# Designing a minibinder against an HTH cro/C1-type domain-containing protein

The target is an HTH cro/C1-type domain-containing protein, named for its helix-turn-helix motif. The site is a helical surface where nonpolar side chains lie among polar and charged ones.

Target sequence: MSRPNALGEYLRARRELTDPTDAGLPVVGVRRTPGLRREEVATLAGISADYYLRLEQGRDRNPSPQVLESLARVFRLDAIATEHLLSLSTARPAARRRTPREVVPPGILQLLDAINLPAFVESRMFDVLAANRLAGAVSPNLRPGVNRLRTIFLDPAEQALYPDWEKTAGGLVAGFRASVGGDVDDPRIVQLVGELSLGSDKFRRLWARHDVTALAGGSLALCHPQLGRLELAREKLPIADSGGQILAIYHAEPGSESARALESLRSSAYAATDNPSASGAG

Starting binder: MSKLSKEDYKKLKKLQRKYLNGEFNFDDFFDKLENDDDEELDSIYELLPKVTRYYLGDDDFDDDDD

Backbone model:
């Protein structure tokens, strides 16, 4: 029943986050709200306040590229955010889309078993669809049926894995927003976002920012409960014809302490026959 | 921005309490929603998008909702 208004919601979120002084406005008198007023955005962008209000409300949905570029400049959007803004205004052709199958291709399952590094497959909604044993050794939550957004916001053990949890969580939410795009009315999205919003104040605040980011490749730090600090990289490899499945692989610089720690983890993961938690001091 | 009615606020706060206490399960709710034609289920479903715009206890209202 909600109207799709991804463009208007994005504009409002960025307006509320844009400092008036960064936008070139003098601060005169008392200002009771952070961010820009609608009339200020309109003036800076060279459009009428009435037109801008209609854009935020979703009553006008096809602003010209020139108007969008002006708004991007007012909000000081970087290139990725500008491209996101432009994508939200375009009416997409009604393509015949098949519902993605949540079945991992058999060849990828064989590959997971052959990889001697922590690896798993995730859906576009960050559900873990498959994982090798080493992935489970890095985090018990890297197992089929577990959603990575749920664990990073609702499971303290998962949160403890990340030295800078807030930065990690923010990046994950921004990546999720980019993956969702305009599909905010999909019942699966409504369910996940609703659950996280009821369960986590931090998720709700991050989601309300409408941040988007490209796939976050590169270095990653983890605080493993047994191995201590790990300096890793995570690679994300799209799987062709899978409806958006991604193969994720953790690795470390050859010869590093983290590479040795991963090797030690591999040996322990395949050698263990006892329940290690039975000896816990906790 | 939608204005959150006093009735909607009470419903959302009650839903949050039930969720946090384990008395509300989203998977069960959505299964029922797909299989049943029930006004109460539809009412809860329509509330869920509002939870992302309004923290319980905050009054962030959108004047475009009529």
């Amino acid at each position: 029943m909600s109207r799709p208004n991804a463009l208007g919601e994005y504009l409002r979120a960025r307006r509320e986050l844009t400092d008036p002084t960064d936008a070139g406005l003098p601060v005169v008198g008392v200002r009771r709200t952070p961010g820009l007023r609608r009339e200020e955005v309109a003036t800076l962008a060279g459009i009428s306040a009435d037109y801008y209000l209609r854009l935020e409300q979703g009553r006008d949905r096809n602003p010209s590229p020139q108007v969008l570029e002006s708004l991007a400049r007012v909000f000081r959007l970087d290139a990725i955010a500008t491209e996101h803004l432009l994508s939200l205004s375009t009416a997409r052709p009604a393509a015949r889309r098949r519902t993605p199958r949540e079945v991992v291709p058999p060849g990828i399952l064989q590959l997971l078993d052959a990889i001697n590094l922590p690896a798993f497959v995730e859906s576009r909604m960050f559900d873990v669809l498959a994982a090798n044993r080493l992935a489970g050794a890095v985090s018990p939550n890297l197992r089929p049926g577990v959603n990575r957004l749920r664990t990073i916001f609702l499971d303290p053990a998962e949160q403890a894995l990340y030295p800078d949890w807030e930065k990690t969580a923010g990046g994950l939410v921004a990546g999720f927003r980019a993956s969702v795009g305009g599909d905010v009315d999909d019942p699966r999205i409504v369910q996940l976002v609703g659950e996280l919003s009821l369960g986590s104040d931090k998720f709700r605040r991050l989601w309300a920012r409408h941040d988007v980011t490209a796939l976050a490749g590169g270095s990653l730090a983890l605080c493993h409960p047994q191995l201590g600090r790990l300096e890793l990289a995570r690679e994300k490899l799209p799987i062709a014809d899978s409806g958006g499945q991604i193969l994720a692989i953790y690795h470390a610089e050859p010869g590093s302490e983290s590479a040795r720690a991963l090797e030690s983890l591999r040996s322990s993961a395949y050698a263990a026959t006892d329940n290690p938690s039975a000896s816990g001091a906790g | 921005m939608s204005k959150l009615s006093k009735e909607d606020y009470k419903k959302l706060k009650k839903l949050q309490r039930k969720y946090l206490n384990g008395e509300f399960n989203f998977d069960d709710f959505f299964d029922k929603l797909e299989n049943d034609d029930d006004e109460e289920l539809d009412s809860i479903y329509e509330l869920l998008p509002k939870v992302t715009r309004y923290y319980l206890g905050d009054d962030d209202f959108d004047d475009d909702d009529d």

All structures here are computed, and changes in binding reflect how a prediction model judges each interface, not any measurement.

The binder has 66 residues, so higher numbers belong to the target and lower ones to the binder unless stated otherwise. Initially, Leu15, Gln16 and Tyr19 of its first helix gather around target Leu198. Phe26 and Phe30 of the second cover the stretch from Pro187 to Leu198, and the third runs from Val190 to Arg204 and Trp207. Each mutant is compared with the template, the best design so far.

## Gly57Glu/Asp58Gly

This mutant comes out ahead in the prediction and becomes the template. Neither third-helix position holds a steady target contact before or after. The binder shifts, however: Leu48 reaches Gly194, while Thr52 hydrogen-bonds to Ser197 and packs against Arg204. The benefit seems to be indirect.

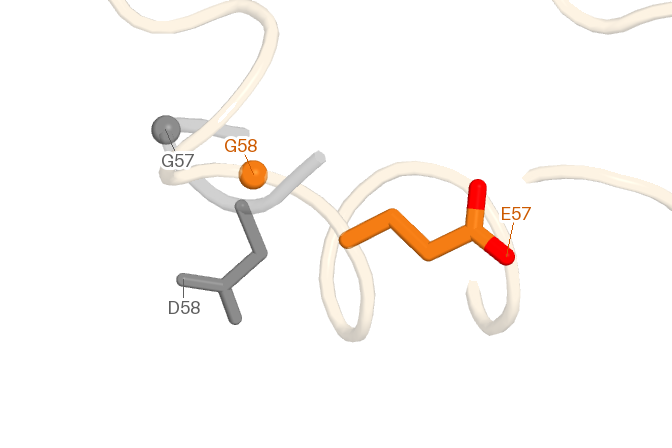
Gly57Glu/Asp58Gly, with old side chains gray and new ones orange; target residues, blue in these close-ups, are too distant to appear. Only one of the repeated predictions is pictured each time, with dashes for its possible hydrogen bonds; the text goes by what most predictions agree on, which may be fewer bonds.

## Glu23Lys/Phe26Leu/Phe30Trp/Tyr45Ile

The combination falls far behind in the prediction, with no reliable binding position. In the template, loop residue Glu23 has no steady partner, but Phe26 lies across Gln191, Gly194, Glu195 and Leu198, Phe30 covers Pro187, Val190 and Gln191, and Tyr45 meets Val190. Reshaping these aromatic side chains together probably spoils the fit.

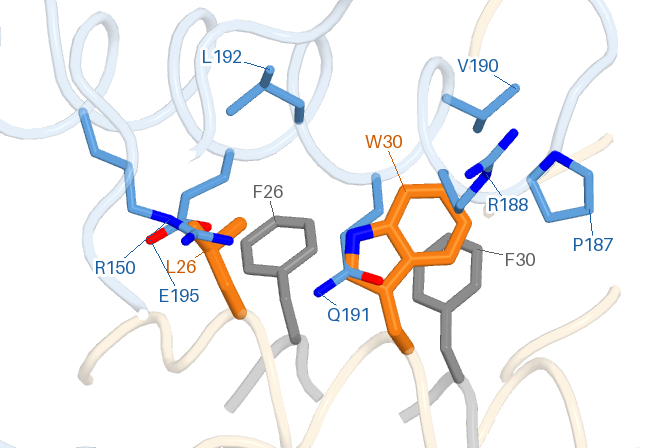
Phe26Leu and Phe30Trp laid onto the template's pose, near target Pro187, Val190, Gln191 and Glu195.

## Tyr55Leu

Tyr55Leu is predicted to be helpful and is carried forward. The third-helix tyrosine rests against Arg204, and leucine keeps that contact while adding Leu198. Thr52 gains Trp207 and Leu56 gains Arg204, although the Phe30–Val190 and Leu48–Gly194 contacts disappear. A smaller aliphatic side chain may settle more easily between Leu198 and the hydrocarbon stem of the arginine.

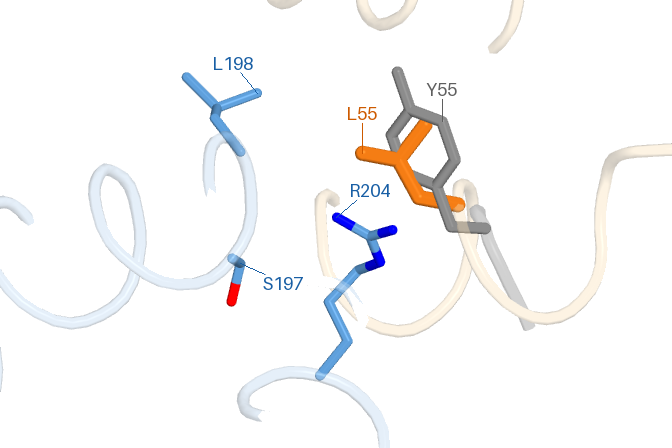
Tyr55Leu beside target Ser197, Leu198 and Arg204.

## Lys13Arg/Asp59Gly

This pair underperforms severely in silico, and the model cannot place it with confidence. Neither Lys13 in the first helix nor Asp59 in the third touches the target steadily, so contacts do not explain the result. Another glycine beside Gly58 might loosen the helix end.

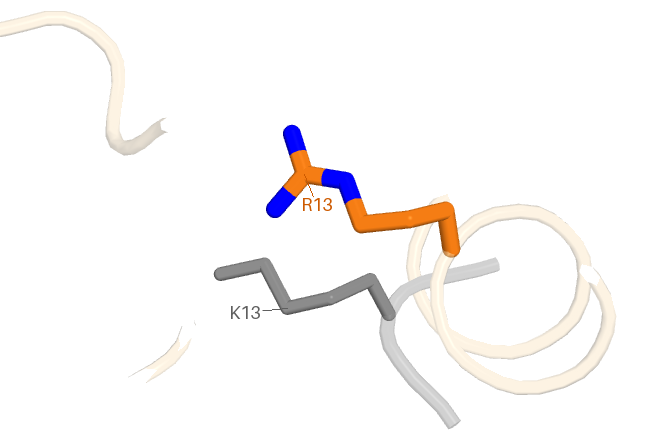
Lys13Arg laid onto the template's pose, with no target residue close enough to draw.

## Asp37Pro/Pro49Val/Leu56Phe/Asp64Lys

Together these are computed to be favorable, and all four enter the template. In the third helix, Val49 packs on Val190, where proline had no steady contact. Position 56 leaves Arg204 and Arg205, and its new ring lies against Val180, Gly181 and Trp207, a nonpolar patch that plausibly suits phenylalanine. Loop residues Pro37 and Lys64 have no steady partners.

The binder moves, bringing Thr52 onto Val184 and Val193, at the cost of the Tyr19–Glu195 hydrogen bond and with Asp27 close to the like-charged Glu195. In this pose, its acidic residues also pair with Arg96 and Arg98 in a target loop. No single substitution can take the credit.

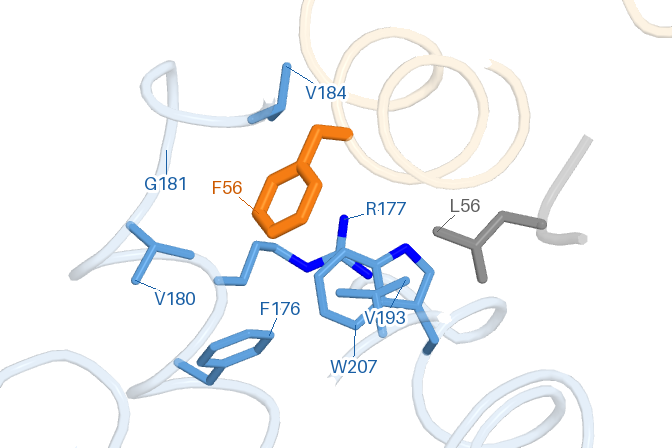
Leu56Phe among target Phe176, Val180, Gly181, Val184, Val193 and Trp207.

## Asp62Asn/Asp65Glu

These substitutions are predicted to be harmless, but bring no gain and are not kept. Both lie in the binder's tail, where the aspartates have no steady contacts. Asn62 only grazes Arg204 and Arg205, and Glu65 stays unengaged.

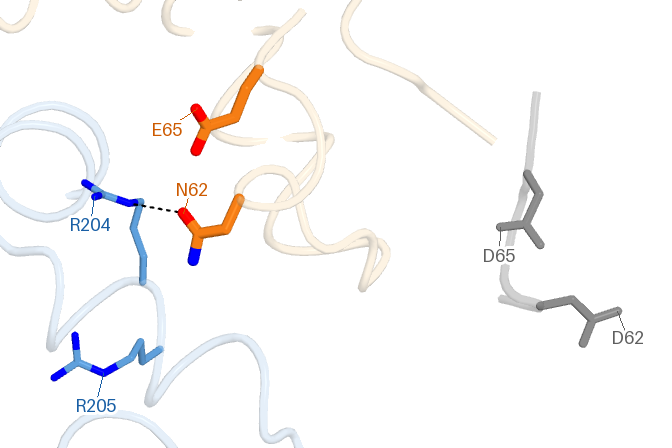
Asp62Asn/Asp65Glu, with target Arg204 and Arg205.

## Phe26Val/Leu48Gln/Arg53Val/Leu55Asn

The prediction puts this mutant far behind the template. Val26 retains only Glu195 from the broad footprint of phenylalanine, while Gln48 meets Gly194, which leucine brushed. Val53 keeps Val184 and reaches target Pro4, but cannot replace the arginine's salt bridge to Asp185. Asn55 loses both the packing and the backbone hydrogen bond that Leu55 now makes with Trp207. The binder shifts, also breaking the Gln16–Leu198 hydrogen bond and Asp27–Arg98 salt bridge. The damage is probably cumulative.

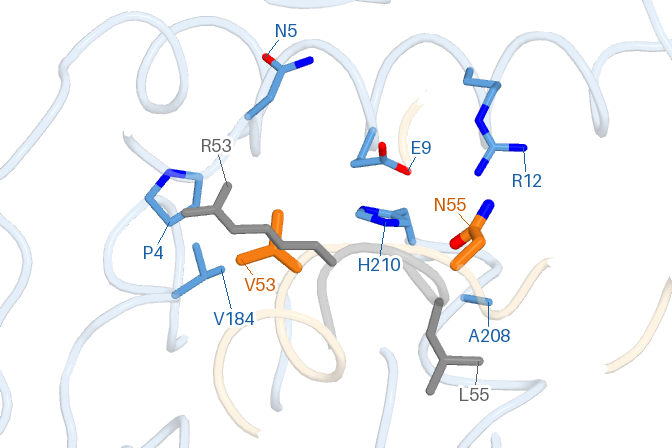
Arg53Val and Leu55Asn near target Pro4, Glu9, Arg12, Val184, Ala208 and His210.

## Leu12Glu

Leu12Glu is computed to be neutral, and the template stands. Leucine in the first helix just brushes Leu198, whereas glutamate packs against it and forms a salt bridge with Arg204. Elsewhere, Leu33 loses Arg96. An exposed ion pair may be worth little because water already satisfies both charges.

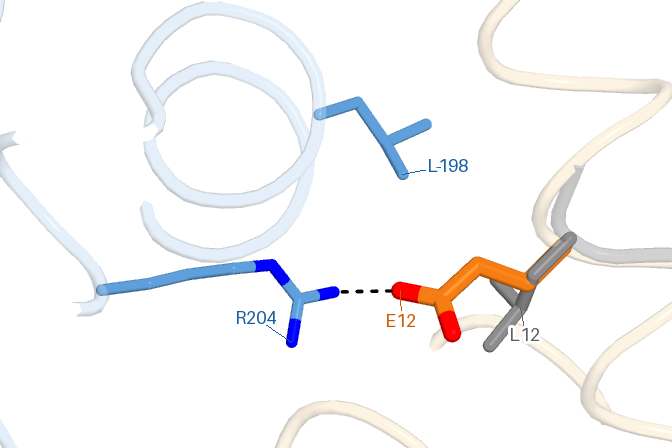
Leu12Glu beside target Leu198 and Arg204.

## Leu15Val/Glu34Pro/Leu48Gln/Asp59Ser

The set is computed to be highly unfavorable, with no dependable placement on the target. In the template, Leu15 packs on Leu198, Leu48 skims Val190 and Gly194, and Asp59 hydrogen-bonds to His210. Glu34 in the second helix hydrogen-bonds with Arg97 and Arg98 and makes a salt bridge to the latter. Proline lacks a backbone NH and could distort that helix, but the other substitutions may contribute too.

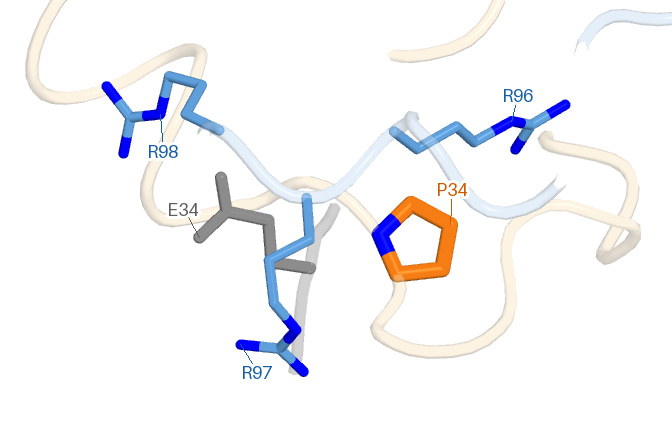
Glu34Pro laid onto the template's pose, beside target Arg96, Arg97 and Arg98.

## Leu20Ala/Val49Ile/Arg53Leu/Leu55Ile

This mutant underperforms in silico. Ala20 gives up light contact with Leu198 and Gly199, and Ile49 only skims Val190. Leu53 keeps Val184 but forfeits the Asp185 salt bridge, while Ile55 moves from Trp207 to Ala208. As the binder shifts, Phe56 leaves Val180 and Gly181. Being nonpolar is apparently not enough along the third helix, where shape and charge also seem to matter.

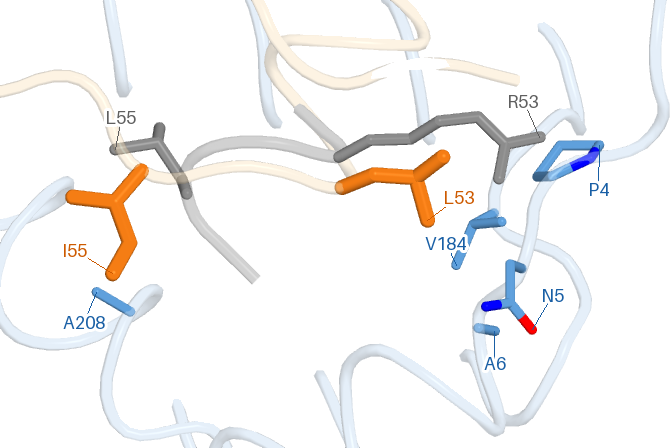
Arg53Leu and Leu55Ile near target Pro4, Val184 and Ala208.

## Tyr19Phe/Leu48Val

These two substitutions are predicted to be harmful. Phe19 preserves the tyrosine's packing on Glu195, Leu198 and Gly199, and Val48 packs on Val190, which leucine only skimmed. The losses appear farther along the third helix, where Arg53 leaves Val184 and Phe56 leaves Val180. Valine, a poorer helix former, may disturb that segment, although an effect of the missing hydroxyl cannot be excluded.

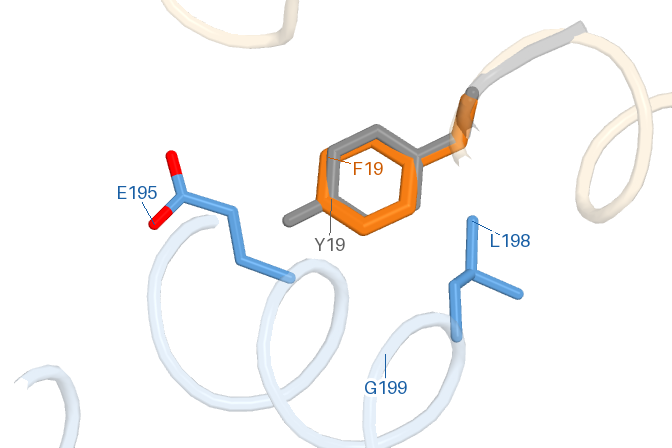
Tyr19Phe against target Glu195, Leu198 and Gly199.

## Leu15Ala/Leu20Arg/Phe26Lys/Phe30Leu

This combination trails far behind in the prediction and finds no convincing pose. In the template, Leu15, Phe26 and, lightly, Leu20 surround Leu198, while Phe30 lies against Arg98, Pro187 and Gln191. Swapping these for smaller or charged side chains likely dismantles much of the hydrophobic face.

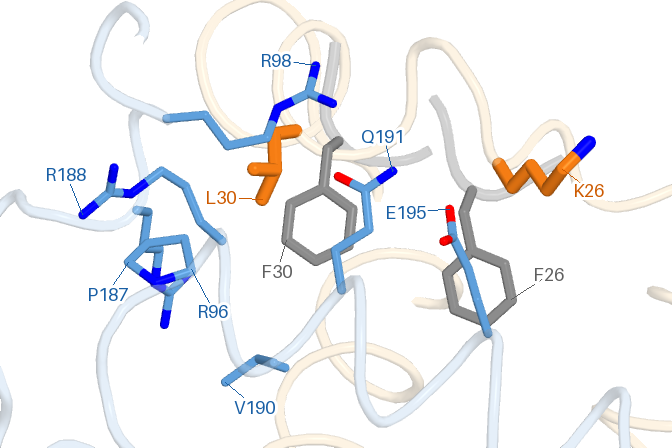
Phe26Lys and Phe30Leu laid onto the template's pose, near target Arg98, Pro187, Gln191 and Glu195.

## Leu20Phe/Thr52Leu

The computed effect is strongly unfavorable. Locally, packing increases: Phe20 settles on Leu198 and Gly199, and Leu52 adds Ile189 and Val190 to the threonine's Val184 and Val193. Yet the binder shifts, and Asp27, Phe30 and Asp31 all lose Arg98. The extra bulk may lever the second helix away from the target loop.

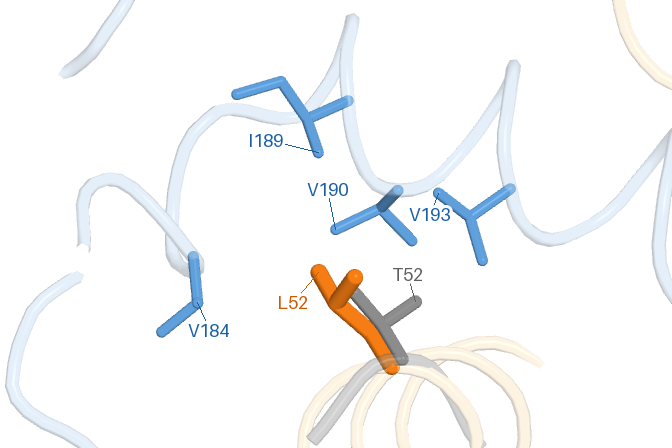
Thr52Leu among target Val184, Ile189, Val190 and Val193.

## Glu34Trp/Asp59Asn

This pair comes out level in the prediction and is not adopted. Trp34 trades the glutamate's hydrogen bonds and salt bridge for packing on Ala95 and Arg97, and Asn59 lets go of His210. Meanwhile, Asp27 switches from Arg98 to Arg150 and escapes Glu195, which regains its hydrogen bond with Tyr19. These gains may offset the losses, and neither original acid appears indispensable.

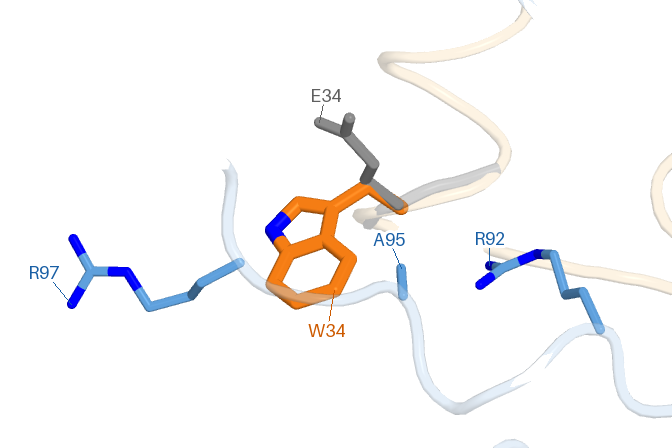
Glu34Trp near target Arg92, Ala95 and Arg97.

## Asp27Trp/Phe30His/Asp42Gln/Phe56Met

The mutant comes out behind in the prediction. Trp27 and Gln42 have no steady contacts, where the aspartates paired with Arg98 and Arg96 respectively. His30 exchanges Arg98 and Pro187 for Arg188. Met56 keeps Trp207 and adds Val184 and backbone hydrogen bonds to Arg177 and His210, but leaves Val180 and Gly181. The binder shifts, and Leu33, Glu34 and Tyr45 lose contacts with the arginine-rich loop, a retreat that plausibly outweighs the new bonds.

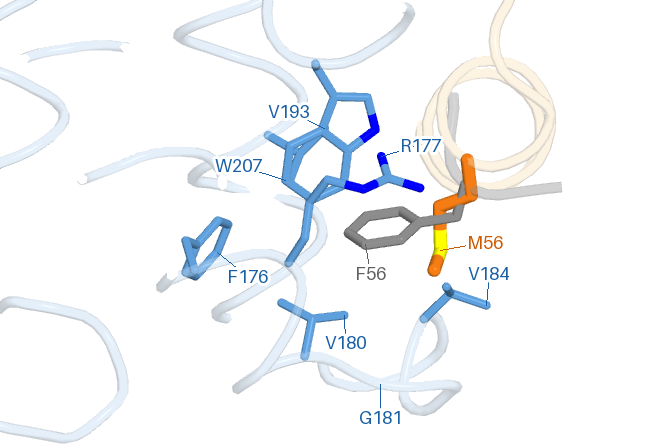
Phe56Met among target Arg177, Val180, Gly181, Val184 and Trp207.

## The resulting design

The best design carries Asp37Pro/Pro49Val/Tyr55Leu/Leu56Phe/Gly57Glu/Asp58Gly/Asp64Lys. It far outperforms the starting binder in silico, and its interface is predicted with confidence.

Final binder: MSKLSKEDYKKLKKLQRKYLNGEFNFDDFFDKLENDPDEELDSIYELLVKVTRYLFEGDDFDDKDD

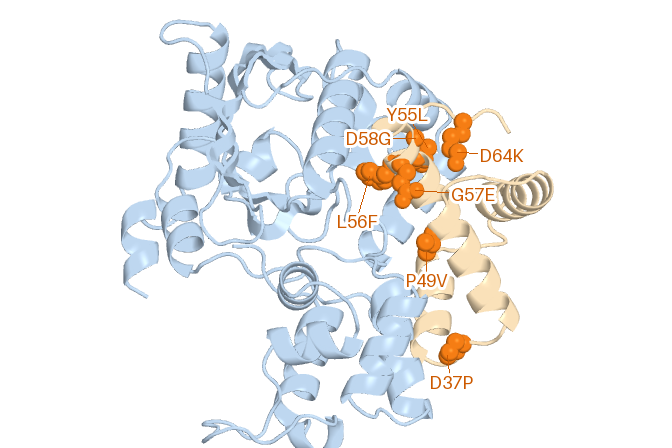
The final complex, with the target pale blue, the binder pale orange and side chains that differ from the start as orange spheres.

## What this target wants from a binder

The predictions favor a hydrophobic face along the target helix from Pro187 to Leu198. Leu15 and Tyr19 cover Leu198, Gln16 hydrogen-bonds to its backbone, and Phe26 and Phe30 supply broad aromatic surfaces. On the third helix, they favor compact side chains at 49 and 52 against the target's valines, leucine at 55, and phenylalanine at 56 against Val180, Gly181 and Trp207. Only the leucine's benefit is shown in isolation.

Around this core, the best model pairs Asp27, Asp31 and Asp42 with the arginine-rich loop, and Arg53 with Asp185. Positions 12, 34, 62 and 65 tolerate the substitutions seen in neutral mutants, as does 59 with asparagine.

Judging from mutants with several substitutions, the predictions disfavor replacing Phe26 or Phe30, removing the charge at 53, adding bulk at 20 and 52 together, and introducing proline at 34 or glycine at 59. Extra local contacts appear to help only when the rest of the interface stays seated.